# Designing a minibinder against an Actinomycetota VWA domain-containing protein

The binder covered a surface built around a target helix, where exposed leucine, valine and alanine side chains lay among arginines, with acidic loops nearby. The target was a VWA domain-containing protein from Actinomycetota, and the sequence used may be just one domain of it. All structures and outcomes here were computed, and none was tested by experiment.

Target sequence: MTNIPNPKITHMYILVDRSGSMESIANDVIGGFNTTISDQQANGPDAKLTVIQFDSQDPAAVMCAGIPILEMNRLDRSTYQPRGGTPLLDATGLLIGRIRVEQAARVANGLAEEDVVFITITDGQENQSREYNLARITQLVNECKAAGWTFVYMSADINAYADAAAMGYDRGSTQHFAATADGAGKAFTSMSRNMSNMRDKKRRMEEFDSREFFETGKDAEDNS

Starting binder: MSYREREAEWFYEFLMPFAKTGPPEAVEVVLDELEKIVRDYGDEDVLEEFERIRREVREELRRR

Computed backbone of the complex, before any changes:
């Protein structure tokens, strides 16, 4: 066996809102995940998926953790049942912490760092957090962006862009969508297409501006 | 089980296999990162649970 390091992996960490208001688009969220899984499987084996859902009962409920994309099964309503409130700041802080520990452990064990993509999907504003405040989350997000993580924010809330900006997300990596089948479908399609574009560019050693994640997707949404 | 208790269980299950096979200095770096996360909570119960996990991980390192 050679000592050549393994290729860099894109690790998609998806933080998905499971608050009660998400029930109105729950099937569309599941459909969007399944389409994203299919698209990313077709893009190649060099990706992993971790999906964490959050609500007021559990800000860090693991749906799947570190699953190689080609091994990922389709999701259904048995694993996504909206309830409760929206502890967005706690969920964000907890997942950032988890990722930092995981990546530190990989490097410490002689493995290559992964390309971390942090994706938040929500339909509401923060309202239930107990442990993290906005200033701390903004600090963490900025530190992780400086460390090379890509932060993506998808929200059905009318204040999506202001909320994302307050947490440190870049506007070009924030996408508002209507809380309808059509709006959710367009948002997931855009996210999946831009994820594939990012993975393609990373393989070709081309620059990808993580602050402008949705620029191509916004054009696509205008045409559909 | 509270989500704090479940998070502590996750940290333990994640760290203990690493403590058995990972380089000792690397395990300590991971413990340092985890401490930063735990202290952000400001919750004494969470910190106390982390201290217990840290002791168990360090004991495993000494057995190697």
């Amino acid at each position: 066996m050679t000592n050549i390091p393994n290729p860099k992996i894109t690790h998609m960490y998806i933080l998905v809102d499971r608050s009660g208001s998400m029930e109105s688009i729950a099937n569309d969220v599941i459909g969007g995940f399944n389409t994203t899984i299919s698209d990313q499987q077709a893009n190649g084996p060099d990706a992993k998926l971790t999906v964490i859902q959050f609500d007021s009962q559990d800000p860090a409920a693991v749906m799947c953790a570190g699953i190689p994309i080609l091994e990922m099964n389709r999701l259904d309503r048995s694993t996504y049942q909206p309830r409760g409130g929206t502890p967005l700041l706690d969920a964000t802080g907890l997942l950032i912490g988890r990722i930092r520990v995981e990546q530190a452990a990989r490097v410490a064990n002689g493995l290559a760092e992964e390309d971390v993509v942090f994706i938040t999907i929500t339909d509401g504003q923060e309202n239930q957090s107990r442990e993290y405040n906005l200033a701390r989350i903004t600090q963490l997000v900025n530190e992780c962006k400086a460390a090379g993580w890509t932060f993506v924010y998808m929200s059905a809330d009318i204040n999506a862009y202001a909320d994302a900006a307050a947490m440190g997300y870049d506007r070009g990596s924030t996408q508002h969508f209507a809380a309808t089948a059509d709006g959710a479908g367009k948002a997931f399609t855009s996210m999946s297409r831009n994820m594939s574009n990012m993975r393609d560019k990373k393989r070709r050693m081309e620059e990808f501006d993580s602050r402008e994640f949705f620029e191509t997707g916004k054009d696509a949404e205008d045409n559909s | 089980m509270s989500y704090r208790e479940r998070e502590a269980e996750w940290f333990y299950e994640f760290l203990m296999p690493f403590a058995k096979t990972g380089p000792p200095e690397a395990v300590e770096v991971v413990l340092d990162e985890l401490e930063k996360i735990v202290r952000d909570y400001g919750d004494e119960d969470v910190l106390e649970e982390f201290e217990r996990i840290r002791r168990e991980v360090r004991e495993e390192l000494r057995r190697r």

The 64-residue binder met this surface with its first two helices. Each variant was made from, and compared with, the baseline, meaning the best design up to that point.

1. The substitutions E7F, F14Q and L34A came together. Binder Glu7 had grazed target Leu94, Phe14 had rested on target Val101 and Ala105, and Leu34 had also met Val101. The variant was predicted to bind more weakly and was dropped. It had no reliable placement on the target. Losing nonpolar cover over Val101 was a plausible cause, though no substitution could be singled out.

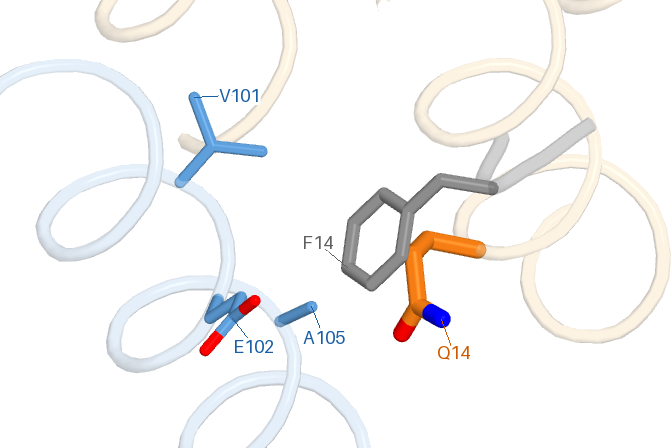
F14Q is shown with the old side chain in gray, the new one in orange, and target Val101, Glu102 and Ala105 in blue. Each close-up shows one of several predicted models, with close polar atoms joined by dashes; the discussion ignores those that don't recur across predictions.

2. R6I, E7L and F14L replaced binder Arg6, which formed a salt bridge with target Asp58, along with Glu7 near target Leu94 and Phe14 on target Val101 and Ala105. Predicted binding was about the same, so the baseline stayed. The binder shifted: Ile6 brushed target Pro59, Ala60 and Leu94, Leu7 had no lasting partner, and Leu14 met target Val101 and Glu102. New contacts from binder Tyr3 to target Leu94 and binder Glu33 to target Ala104 may have offset the lost bridge.

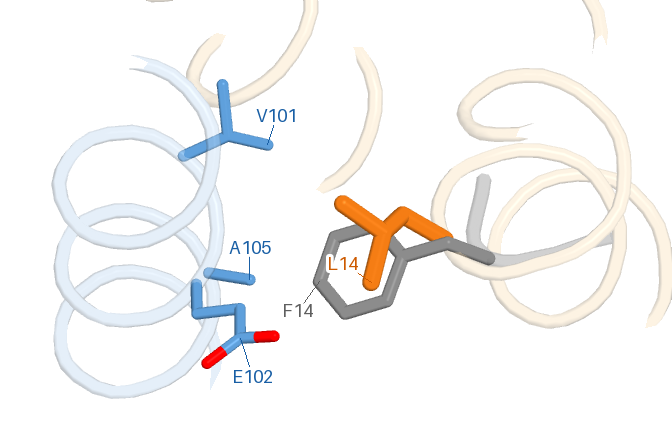
F14L is shown beside target Val101, Glu102 and Ala105.

3. This variant combined F14Y, over target Val101 and Ala105, with D40R and Y41K. Binder Asp40 had touched target Tyr132 and paired with Arg136, while binder Tyr41 lay against target Leu94, Glu131 and Tyr132. The prediction was that it would bind more weakly, and its position was uncertain. Positive charges near Arg136 or the loss of the ring at position 41 could have contributed.

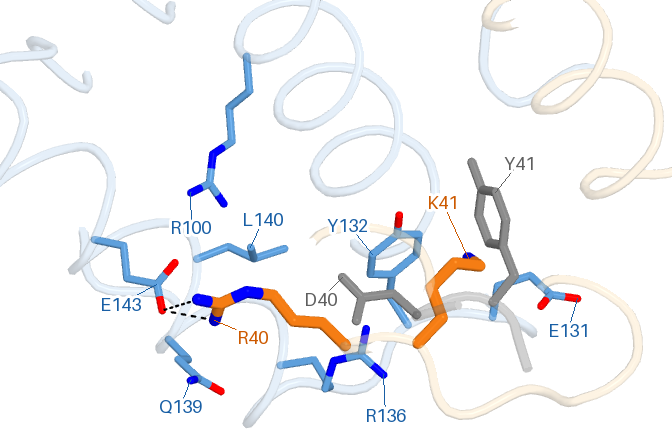
D40R and Y41K are shown with target residues including Glu131, Tyr132 and Arg136.

4. E33F changed a glutamate on the binder's second helix that only skimmed target Arg100 and Ala104. Modelled binding hardly moved, and the substitution was not kept. Phe33 settled against both residues, a reminder that closer contact need not bring a gain.

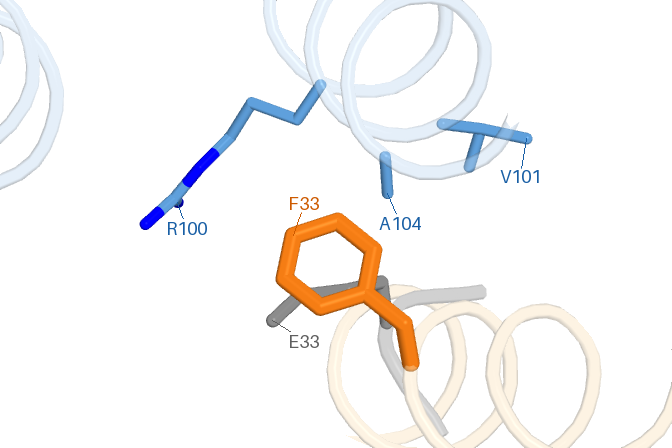
E33F is shown with target Arg100, Val101 and Ala104.

5. W10Q replaced binder Trp10, which lay against target Arg98. With glutamine there, the binder was expected to bind more weakly. No dependable complex emerged. An aromatic ring can cover an arginine's carbon chain and interact with its charged tip, and glutamine was probably a poor stand-in.

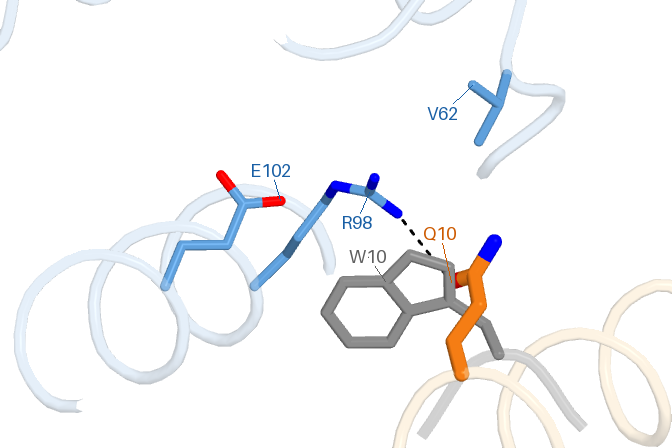
W10Q is shown near target Val62, Arg98 and Glu102.

6. W10R exchanged the same tryptophan, on target Arg98, for arginine. This variant too was predicted to bind more weakly, and it could not be placed with confidence. Repulsion from Arg98 was possible, but losing the aromatic ring would account for both this result and the glutamine one.

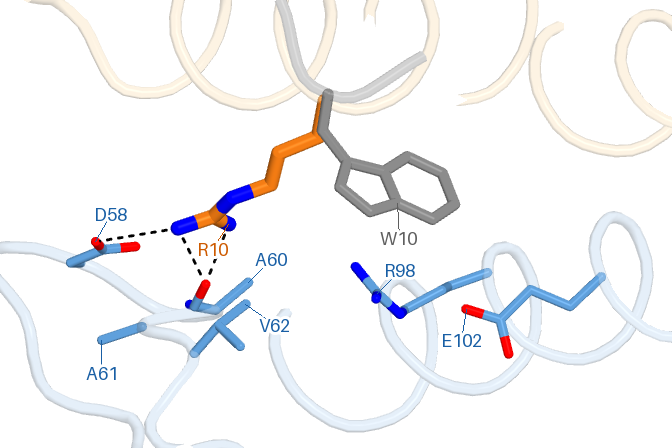
W10R is shown with target residues including Asp58, Val62 and Arg98.

7. E7F, D40K and Y41L altered binder Glu7 near target Leu94, Asp40 at target Tyr132 and Arg136, and Tyr41 against target Leu94, Glu131 and Tyr132. Weaker binding was predicted, with no clear arrangement of the chains. As in variant 3, the charge at position 40 was reversed and the ring at 41 removed, suggesting that at least one of them mattered, although Phe7 could also have been responsible.

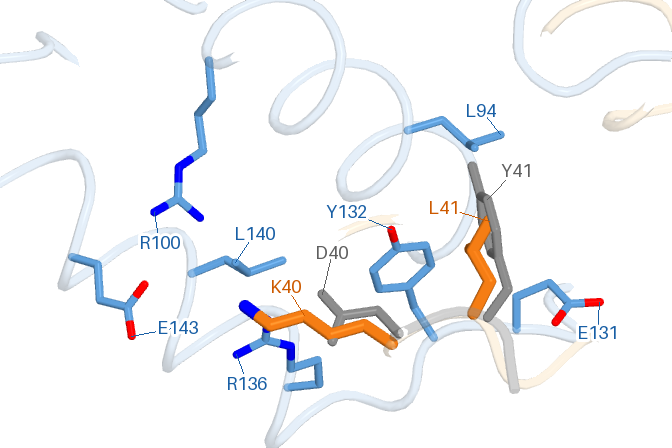
D40K and Y41L are laid onto the baseline's pose, near target Leu94, Glu131, Tyr132 and Arg136.

8. Y3L, F14Y and A26R changed binder residues that had rested on target Pro59, on Val101 and Ala105, and on Ala108, respectively. The combination was computed to bind more weakly, leaving the starting design as the baseline. Its contacts could not be trusted. Arginine may have crowded the spot where two alanines had met, but the other substitutions were not ruled out.

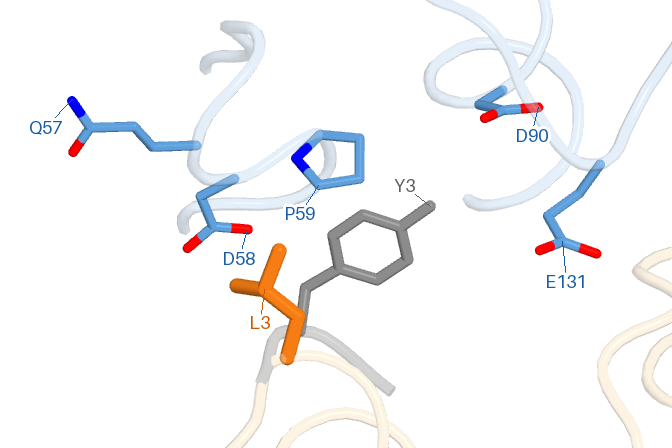
Y3L is laid onto the baseline's pose, near target Gln57, Asp58 and Pro59.

9. R4S shortened binder Arg4, which leaned on target Glu131 and formed a salt bridge with it. The variant was predicted to bind more tightly and became the baseline. Ser4 made no persistent contact. Elsewhere, binder Glu33 settled on target Ala104 and binder Ile37 on target Arg100, while binder Asp40 lost its bridge to target Arg136. The smaller side chain perhaps let the helices seat better, though the contacts did not fully explain the gain.

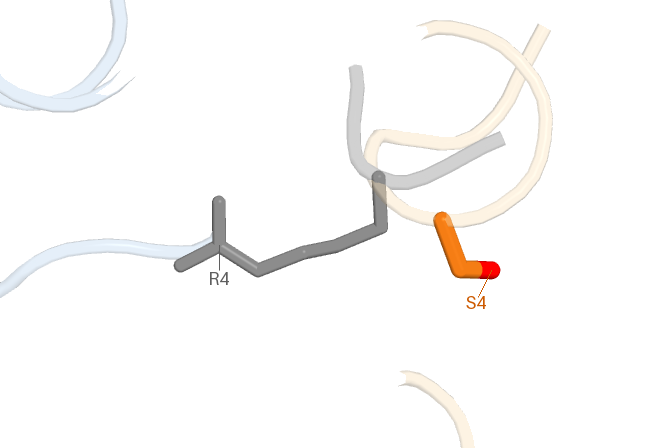
R4S is shown with the old binder laid onto the new pose and no target residue close enough to draw.

10. F11D put aspartate in place of binder Phe11, which rested on target Val101. Predicted binding became far weaker, and no credible pose was found. Burying a charge against valine is costly, which probably compounded the loss of the ring.

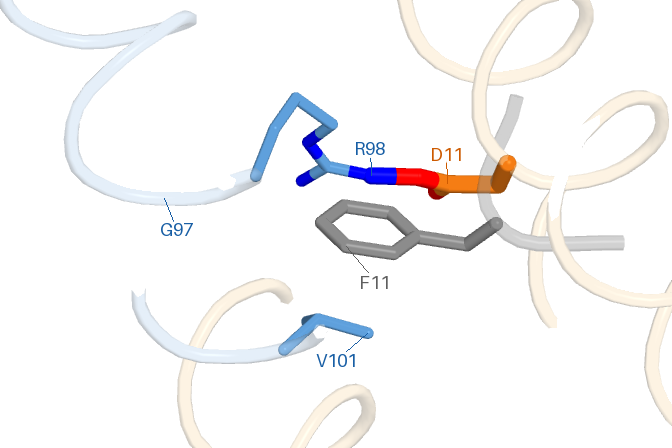
F11D is shown with target Gly97, Arg98 and Val101.

11. E35K reversed the charge of binder Glu35, which had no regular partner on the target. Expected binding was essentially unchanged, and the baseline was retained. Lys35 found no partner either, so charge at this position seemed to matter little.

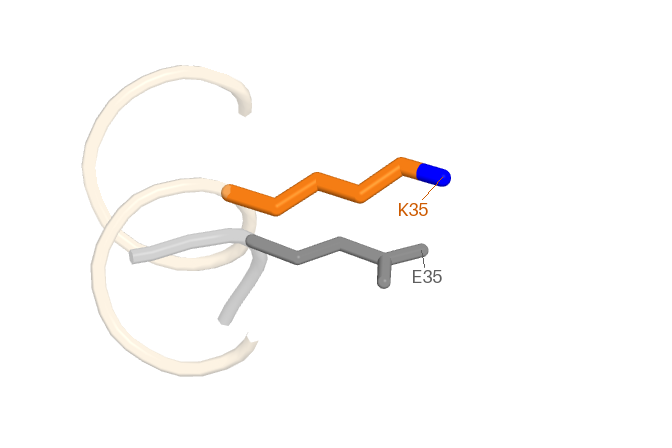
E35K is shown with no target residue near enough to draw.

12. E7W replaced binder Glu7, which in the current baseline lay on target Leu94 and formed a salt bridge with Arg98. The variant was predicted to bind more weakly. Trp7 met target Leu94 and Gly97, while binder Glu13 and Phe14 engaged Arg98. However, binder Phe14, Val29 and Glu33 lost contact with target Ala105, Ala108 and Ala104, respectively. The bulky ring may have eased the binder away from those alanines.

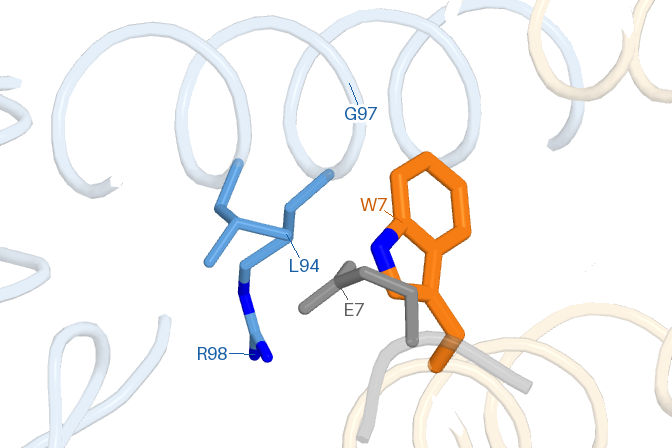
E7W is shown beside target Leu94, Gly97 and Arg98.

13. R6N, F11P and E33Y were made together. Binder Arg6 had paired with target Asp58, Phe11 had covered target Val101, and Glu33 had bridged to target Arg100 while touching Ala104. This design was expected to bind far more weakly, and its placement was unresolved. Proline was a likely culprit because it removed the Phe11 ring and tends to disrupt helices, but its effect was not isolated.

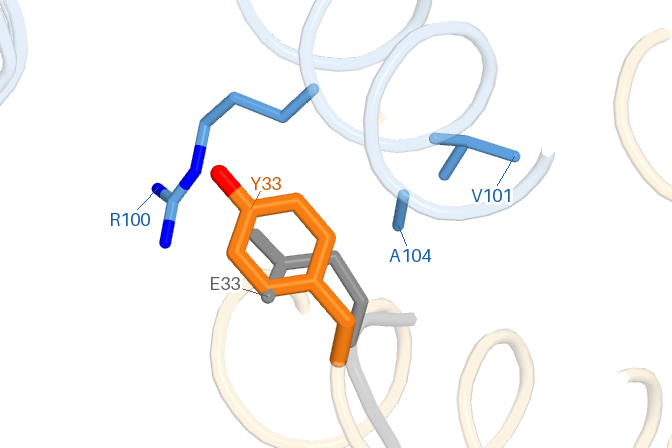
E33Y is laid onto the baseline's pose, with target Arg100, Val101 and Ala104.

14. Y3D, I37V and Y41M changed binder Tyr3, now against target Glu131, Ile37 on target Gly97 and Arg100, and Tyr41, which touched target Tyr132 and made a backbone hydrogen bond with Arg136. Computed binding was weaker, with no well-defined complex. Binder Asp3 might have been repelled by Glu131, or methionine might have replaced the Tyr41 ring poorly.

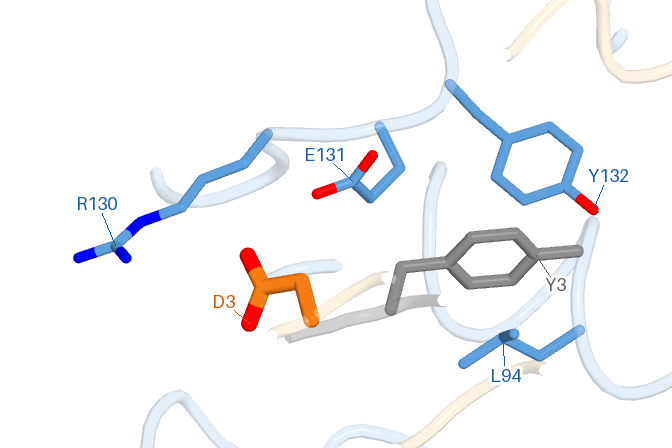
Y3D is laid onto the baseline's pose, near target Leu94, Arg130, Glu131 and Tyr132.

15. Y3S, W10F and I37V changed binder Tyr3 against target Glu131, Trp10 on target Arg98, and Ile37 on target Gly97 and Arg100. The variant was predicted to bind far more tightly and became the baseline. In a shifted pose, Phe10 nestled among target Ile52, Ala60, Val62, Leu94, Leu95 and Arg98, with a backbone hydrogen bond to Arg98. Ser3 hydrogen-bonded to target Arg130, and Val37 stayed on Gly97. Binder Phe11 gained contact with Leu94 and Arg98, and binder Arg6 drew against target Asp58. Binder Glu7 lost its bridge to Arg98, and binder Phe18 left target Asn109. The smaller ring at position 10 plausibly entered a hydrophobic pocket that tryptophan could not, although no variant separated the three substitutions.

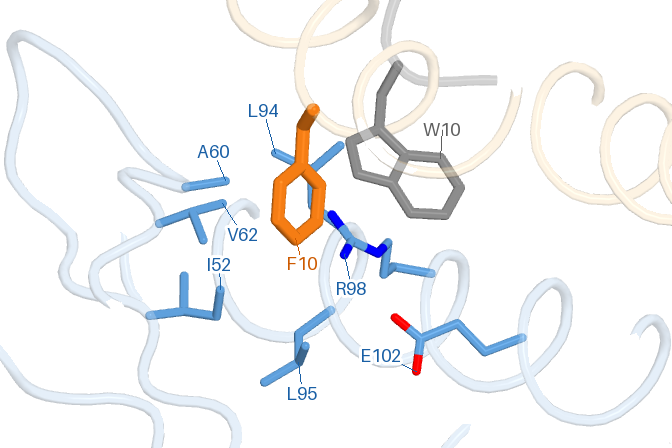
W10F is shown among target Ile52, Ala60, Val62, Leu94, Leu95 and Arg98.

The best design was variant 15, which carried Y3S, R4S, W10F and I37V and was predicted to bind far more tightly than the starting binder.

Final binder: MSSSEREAEFFYEFLMPFAKTGPPEAVEVVLDELEKVVRDYGDEDVLEEFERIRREVREELRRR

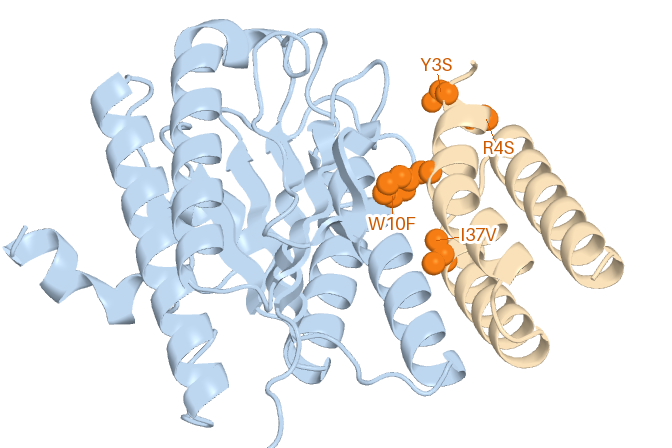
The whole final complex is shown with the target in pale blue, the binder in pale orange, and side chains that differ from the start as orange spheres.

Against this target, the predictions favored an aromatic face on the binder's first helix. Phe10 occupied the pocket between the target's strands and helix, while Phe11, Phe14 and Phe18 covered that helix from Leu94 to Ala105. On the binder's second helix, the small nonpolar Ala26, Val29, Val30 and Val37 fitted against target alanines and Gly97.

Around this core, the favored design had serines at binder positions 3 and 4, with only the latter tested alone. Binder Arg6, Glu13 and Asp40 complemented the charges of target Asp58, Arg98 and Arg136, and binder Tyr41 lay against target Glu131 and Tyr132. The predictions argued against polar or charged replacements at binder positions 10 and 11 and tryptophan at 7. Less certainly, they also disfavored proline in the first helix and a positive charge at 40 combined with loss of the ring at 41.